Designing a minibinder against a BolA family protein

The target is a BolA family transcriptional regulator from Pseudomonadota, possibly a single domain of it.

Target sequence: MSIIYKVIEEKIINKLKPDVLIISDVSHLHKGHKGVLGMDLDETHFDIKIVSDIFINKSRIERQRIIYKLLKKELDERIHALSLDLSTVREDESKKN

The starting design is an 86-residue minibinder: MTIEEILKKYGLSEEVFKKHGINILGADEISDGKAVLAVAMEDDDKIYMYVTKYDISNTKYGSQSEALIALIKEIQELKAKLEAKQ

A model of the two together, with the target as the first chain:
């Protein structure tokens, strides 16, 4: 479990108070894809599911901007890409089929 | 600087990015002529977020318009790569 994983988890928990938080380090699925400087790609790709009622009355782009501002340092320095699933509790419940 | 001011300085258009399915989430100037762009693309309920650098002085593409198109293609290729792994 990487240091960056714990930083992401702590930031999300503290700011978004999620009902569901699932963070997957998917960097190993992209092993063999060297970045510009040959940096460790194991820490650059995360798949994150966040269910939080902080997102109530927030548009899709507003939710995306919330995540960017929260994780800006990590995205600027260490994370190559994020895949995100962002929803309210009600929205997550309606995804059952 | 605001996102709009940075985009204008660098000859970038949120409208052009939107036409290619790309939301601009943020922009920051690192130094004069160099910026960081945060972008996202949506596919169903998934969001693919990517941070890239843009250097207005790097003219290996012959023009800013060609560099913008190349940047958009890079972002779209990243999305396709991430989708293939899901």
């Amino acid at each position: 479990m990487s240091i960056i994983y714990k930083v992401i988890e702590e930031k999300i928990i503290n700011k978004l108070k999620p009902d569901v938080l699932i963070i997957s380090d998917v960097s190993h699925l992209h092993k063999g894809h060297k970045g510009v400087l040959g940096m460790d790609l194991d820490e650059t790709h995360f798949d994150i599911k966040i269910v939080s009622d902080i997102f109530i009355n927030k548009s899709r782009i507003e939710r995306q901007r919330i995540i960017y501002k929260l994780l800006k340092k990590e995205l600027d320095e260490r994370i190559h890409a994020l895949s995100l699933d962002l929803s309210t509790v009600r929205e997550d419940e309606s995804k059952k089929n | 600087m605001t996102i709009e001011e940075i985009l204008k300085k660098y000859g970038l258009s949120e409208e052009v990015f939107k036409k290619h399915g790309i939301n601009i989430l943020g922009a920051d100037e690192i130094s004069d002529g160099k910026a960081v762009l945060a972008v996202a693309m949506e596919d169903d309920d998934k969001i693919y977020m990517y941070v890239t650098k843009y250097d207005i002085s790097n003219t290996k593409y012959g023009s800013q318009s060609e560099a913008l198109i190349a940047l958009i293609k890079e972002i779209q290729e990243l999305k396709a790569k991430l989708e293939a792994k899901q």

The site combines an exposed target strand, around A81 to L86, with a neighboring helical face bearing R60, Q64, R65 and Y68. The binder's third strand pairs with that target strand. All structures and changes in binding here come from computation, not measurement. Each trial makes one or more replacements in the working design, the best binder so far.

Is L25Y+K46V+Y50G expected to increase affinity for the target? No, a large decrease is expected. Binder L25, in the first strand, normally rests against target Q64, R65 and Y68. In the third strand, K46 forms a salt bridge with target D47, and Y50 grazes target H80. The variant has no reliable modelled placement, so crowding, lost charge and a more flexible strand are all possible causes.

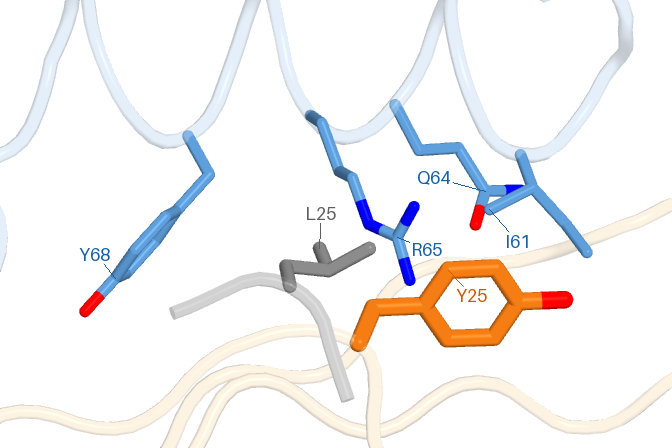
L25Y beside target Q64, R65 and Y68, with the old side chain gray, the new one orange and target residues blue. These views use one predicted model apiece and draw its polar contacts as dashes; a bond that most other predictions lack is treated as absent in the text.

Would N23Y+K46L+I47N make a stronger or a weaker candidate? Much weaker, the prediction suggests. Binder N23 ordinarily touches target I61 and hydrogen-bonds to Q64, while binder I47 lies against target Q64, L84 and L86 and pairs its backbone with L84. These side chains go together with the K46 charge. No trustworthy complex emerges, and no single replacement can be blamed.

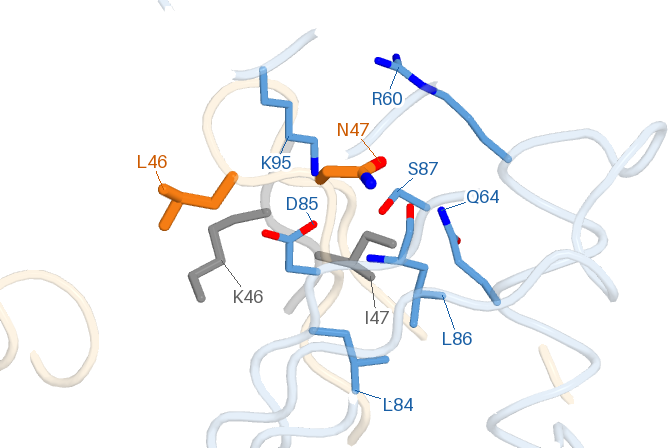
I47N and K46L near target Q64, L84 and L86, with the variant laid onto the earlier pose.

Is E42D predicted to outperform the working design? No, it underperforms. From the second strand, binder E42 makes a salt bridge with target R60 and a hydrogen bond to Q64. Aspartate keeps the charge but holds neither partner, probably because it is one carbon shorter. The binder shifts, gaining contacts elsewhere but losing those of its N23.

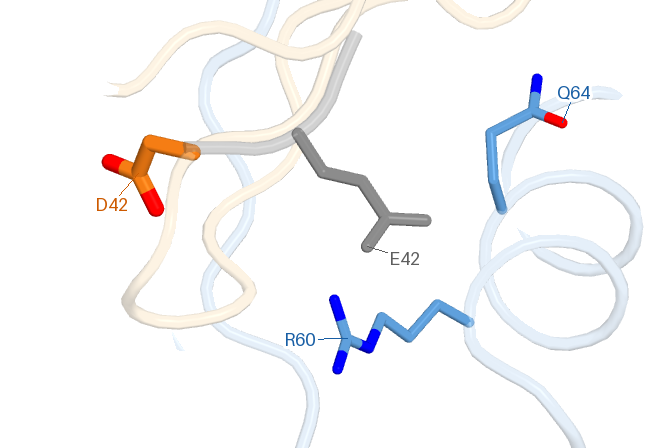
E42D with target R60 and Q64.

What is T52V predicted to do to the interaction? It tightens it, and joins the working design. Neither residue at this third-strand position makes steady contact with the target. Elsewhere, binder M49 gains contact with target L75, and binder D44 a backbone hydrogen bond to target R60. Valine suits strands and may steady this one, though that is an inference.

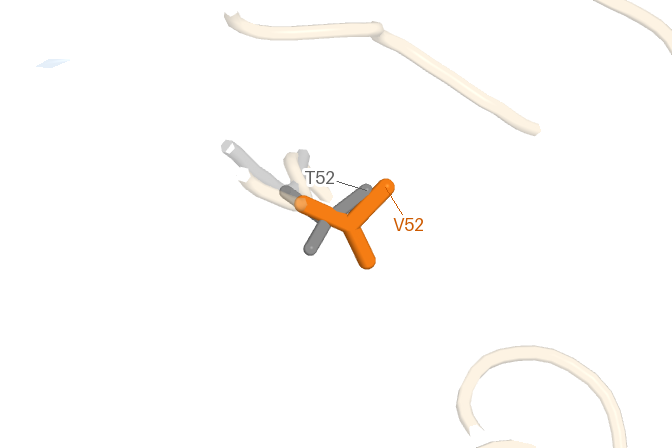
T52V, with no target residue close enough to draw.

Relative to the working design, is A38S modelled as a tighter or a looser binder? Looser. Both side chains, on the second strand, sit against target Y68, but the backbone hydrogen bond between binder I24 and target R65 disappears. A hydroxyl may be poorly accommodated so near the aromatic ring.

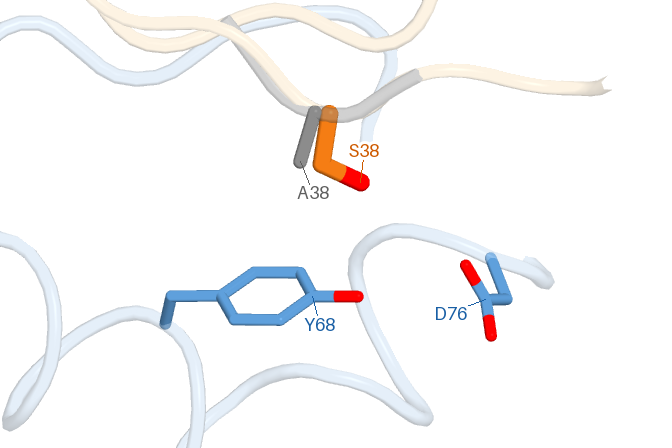
A38S with target Y68 and D76.

Is I47D expected to raise affinity? No, little change is expected, and I47 stays. Aspartate gives up side-chain packing against target L84 and L86 but keeps the backbone pairing with L84. It adds a salt bridge to target R60 and a hydrogen bond to Q64, so polar gains appear to offset hydrophobic losses.

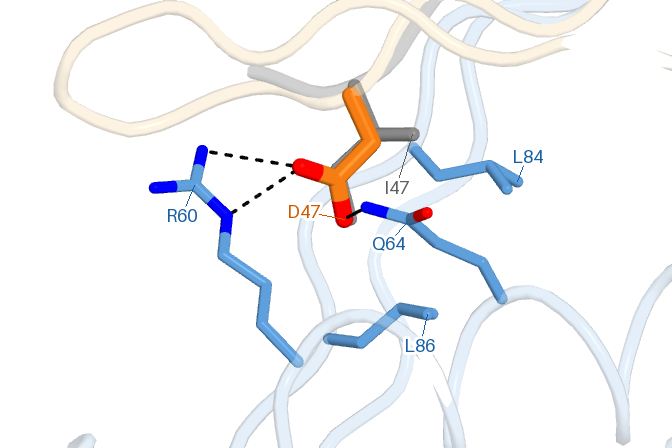
I47D among target R60, Q64, L84 and L86.

Would Y50F+K81I+L82K be a stronger or a weaker candidate? Weaker, by prediction. Phenylalanine preserves the contact of binder position 50 with target A81, and position 81, in the third helix, only skims the target either way. Next to it, lysine trades the binder leucine's contact with target A81 for S83, while still touching H30. The salt bridge from binder K46 also breaks. The individual effects cannot be separated here.

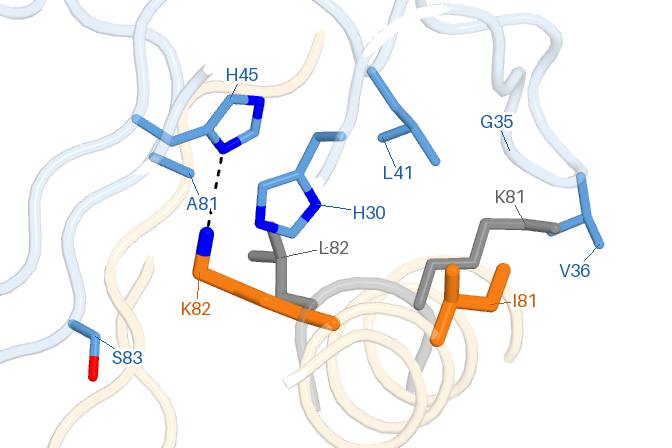
L82K and K81I near target H30, L41, A81 and S83.

Does D28E+L82K+K85E outperform the working design in the model? No, it falls short. Binder position 28, in the first strand, keeps both its salt bridge to target K72 and its proximity to the like-charged D76. Binder positions 82 and 85, which together lay against target L29, H30 and A81, now make only glancing contacts. That lost packing could explain the decline.

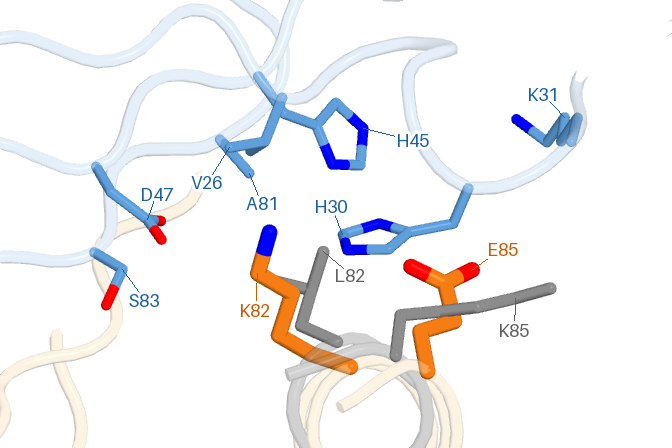
L82K and K85E near target H30, H45, A81 and S83.

What is K46P expected to do to the interaction? It loosens it greatly. The salt bridge to target D47 gives way to a backbone hydrogen bond with target R60. The binder moves, and its N23, L25 and E42 each lose a contact with the target's helical face. Besides removing the charge, proline probably distorts the strand just before the paired I47.

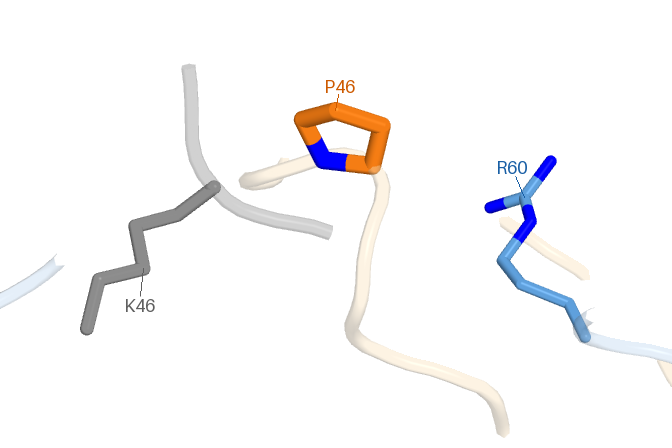
K46P beside target R60, with the old binder laid onto the new pose.

Is L78I predicted to bind more tightly or more loosely than the working design? More tightly, so it is carried forward. Neither side chain at this third-helix position touches the target steadily, and the contacts do not explain the gain.

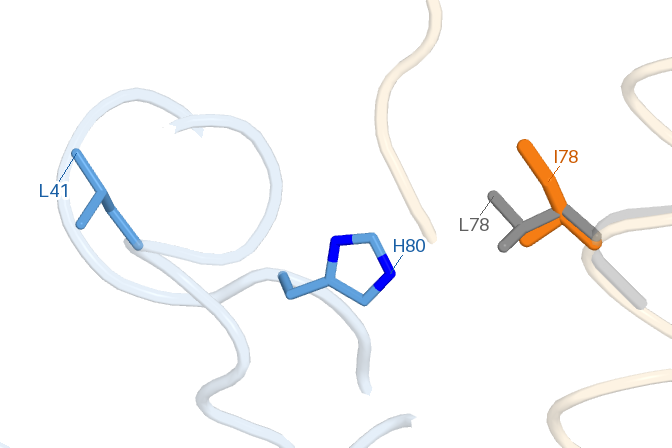
L78I with target L41 and H80.

Is Y50I expected to increase affinity? No, a decrease is expected. The binder's tyrosine lies against target A81, whereas the smaller isoleucine only brushes H80 and A81. Contacts also rearrange farther away: binder A40 meets target Q64, but the salt bridge from binder E14 to target R65 is lost, as is the packing of binder N23 on target I61.

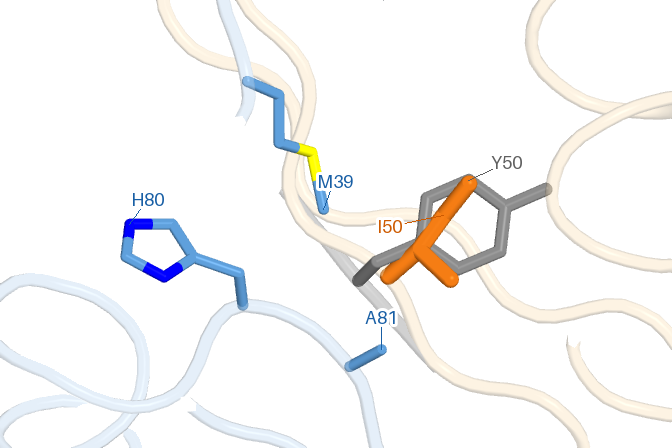
Y50I near target M39, H80 and A81.

Would E14K+A38G+Y50I be a stronger or a weaker candidate? Stronger, the model indicates, and all three enter the working design. Position 14, in the binder's second helix, loses its salt bridge to target R65, and G38 scarcely reaches target Y68. Yet I50 now packs against target A81, and binder A40 against Q64. Since Y50I alone was unfavorable, the gain depends on one or both companions. Glycine may let the binder settle closer around Y68.

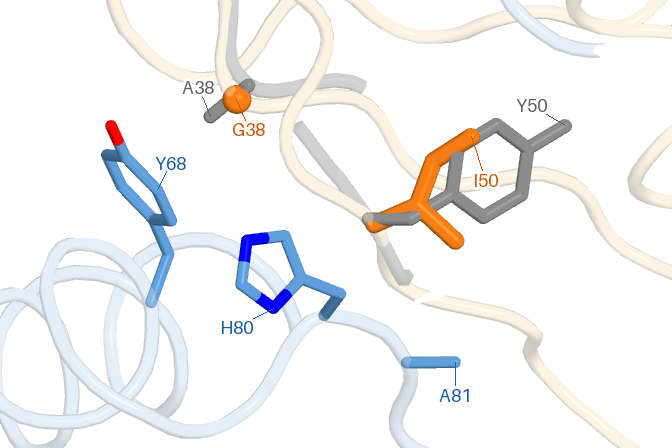
Y50I and A38G with target Y68, H80 and A81.

Is G38S predicted to outperform the working design? No, it does worse. Serine restores packing against target Y68, and binder V51 gains a backbone bond to target H80. However, binder N23, L25 and K46 lose their packing on target I61, Q64 and S83, respectively. Serine has now lost to both alanine and glycine, suggesting little room for a polar group here.

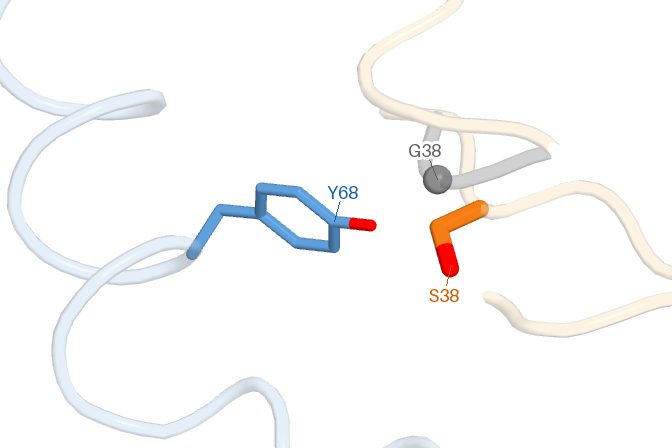
G38S beside target Y68.

What does L82K do to the modelled interaction? It loosens it. The binder's leucine nestles against target H30, H45 and A81, whereas lysine makes a salt bridge to target D47 instead. Binder A40 and K46 also lose packing. The new charge pair apparently cannot repay the lost nonpolar contact.

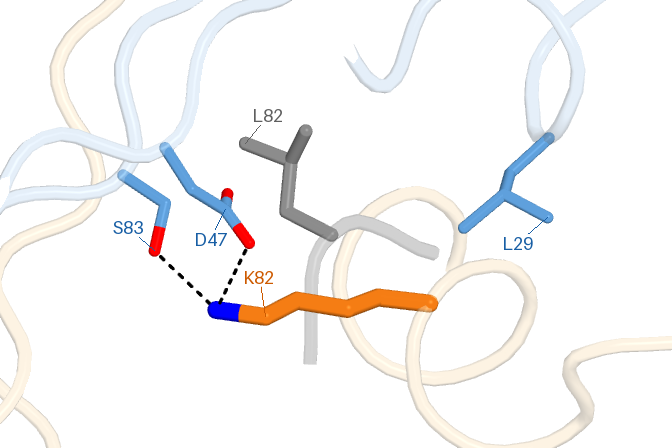
L82K near target L29, D47 and S83, with the old binder laid onto the new pose.

Is G38S+K60N+L82K a tighter or a looser binder in the prediction? Far looser. Binder S38 again meets target Y68, and K82 again pairs with target D47, while binder E42 loses its hydrogen bond to target Q64. The two individually unfavorable replacements may compound each other. Binder loop position 60 has no steady target contact either way, and its share is unknown.

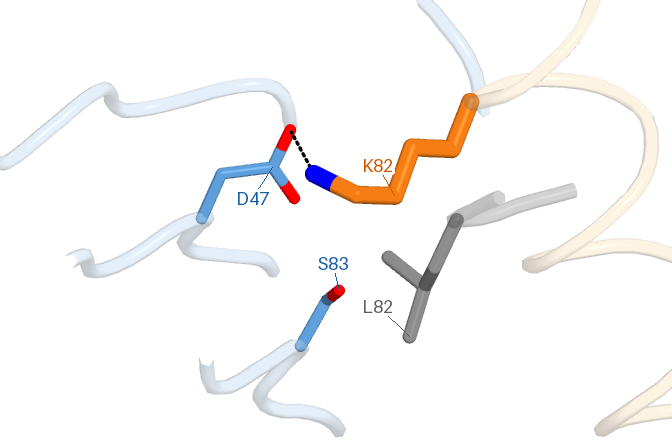
L82K with target D47 and S83, with the old binder laid onto the new pose.

Is L82R expected to raise affinity? No, a drop is expected. Arginine merely grazes target H30, H45 and A81, where leucine sat snugly, and binder A40 and K46 again lose packing. Like lysine, it seems too long and polar for this patch.

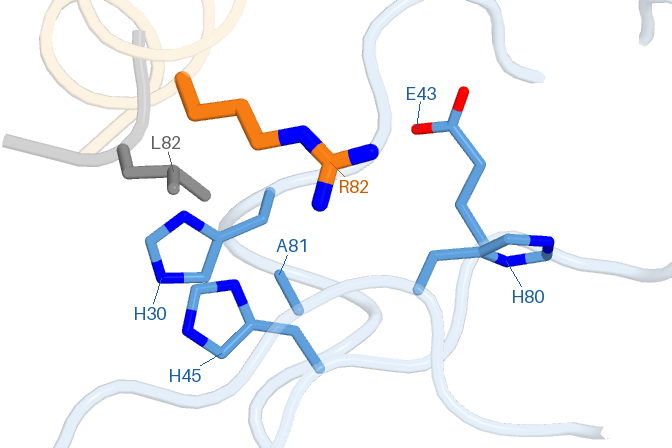
L82R near target H30, E43, H45, H80 and A81.

Would E42G+L82F+Q86Y be a stronger or a weaker candidate? Much weaker, as modelled. Glycine removes the binder side chain that hydrogen-bonds to target Q64, phenylalanine adds bulk where leucine met target H30, H45 and A81, and tyrosine replaces a terminal residue without steady contacts. No dependable complex is predicted, so the cause remains open.

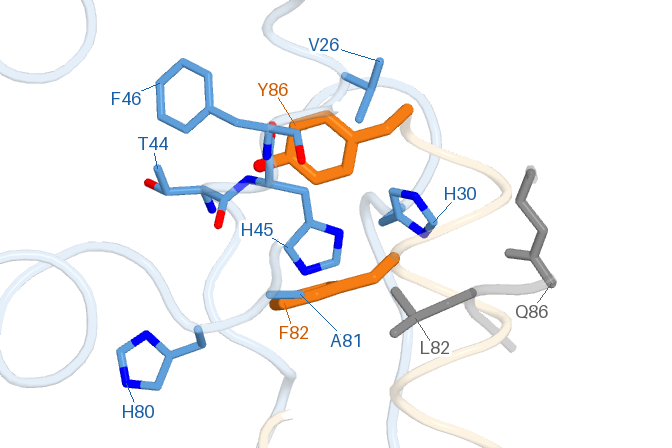
L82F and Q86Y near target H30, H45 and A81, with the variant laid onto the earlier pose.

The best design overall carries E14K+A38G+Y50I+T52V+L78I. It is predicted to bind far better than the starting design, with a confidently modelled interface.

Final sequence: MTIEEILKKYGLSKEVFKKHGINILGADEISDGKAVLGVAMEDDDKIYMIVVKYDISNTKYGSQSEALIALIKEIQEIKAKLEAKQ

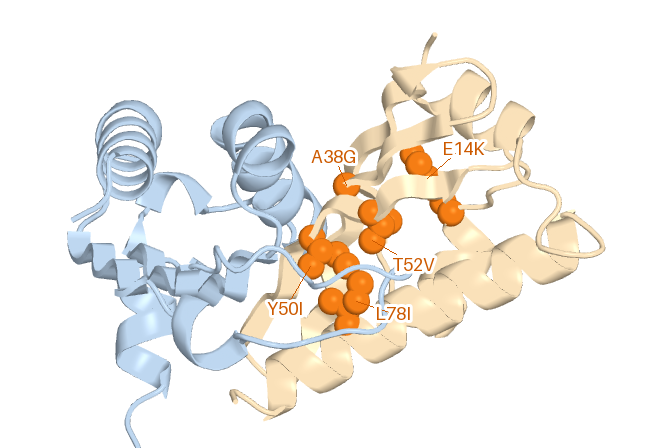
The final complex, with the target pale blue, the binder pale orange and side chains that differ from the start as orange spheres.

What does this target want from a binder? The predictions favor an intact strand pairing binder I47 and M49 with target L84 and L82, with M49 and V51 supplying hydrophobic contact around target I67, Y68 and L75. Binder position 47 accepts either isoleucine or an aspartate that reaches target R60. Around target Q64, the best design keeps polar N23 and long, acidic E42, with L25 packed alongside. Binder K46 and D28 supply opposite charges for target D47 and K72.

The predictions also favor leucine at binder position 82, valine at 52 and isoleucine at 78, although the last two make no steady target contact. G38 and I50 are supported only as a set with K14. The choices to avoid are proline at binder position 46, aspartate at 42, serine at 38 and long, positively charged side chains at 82.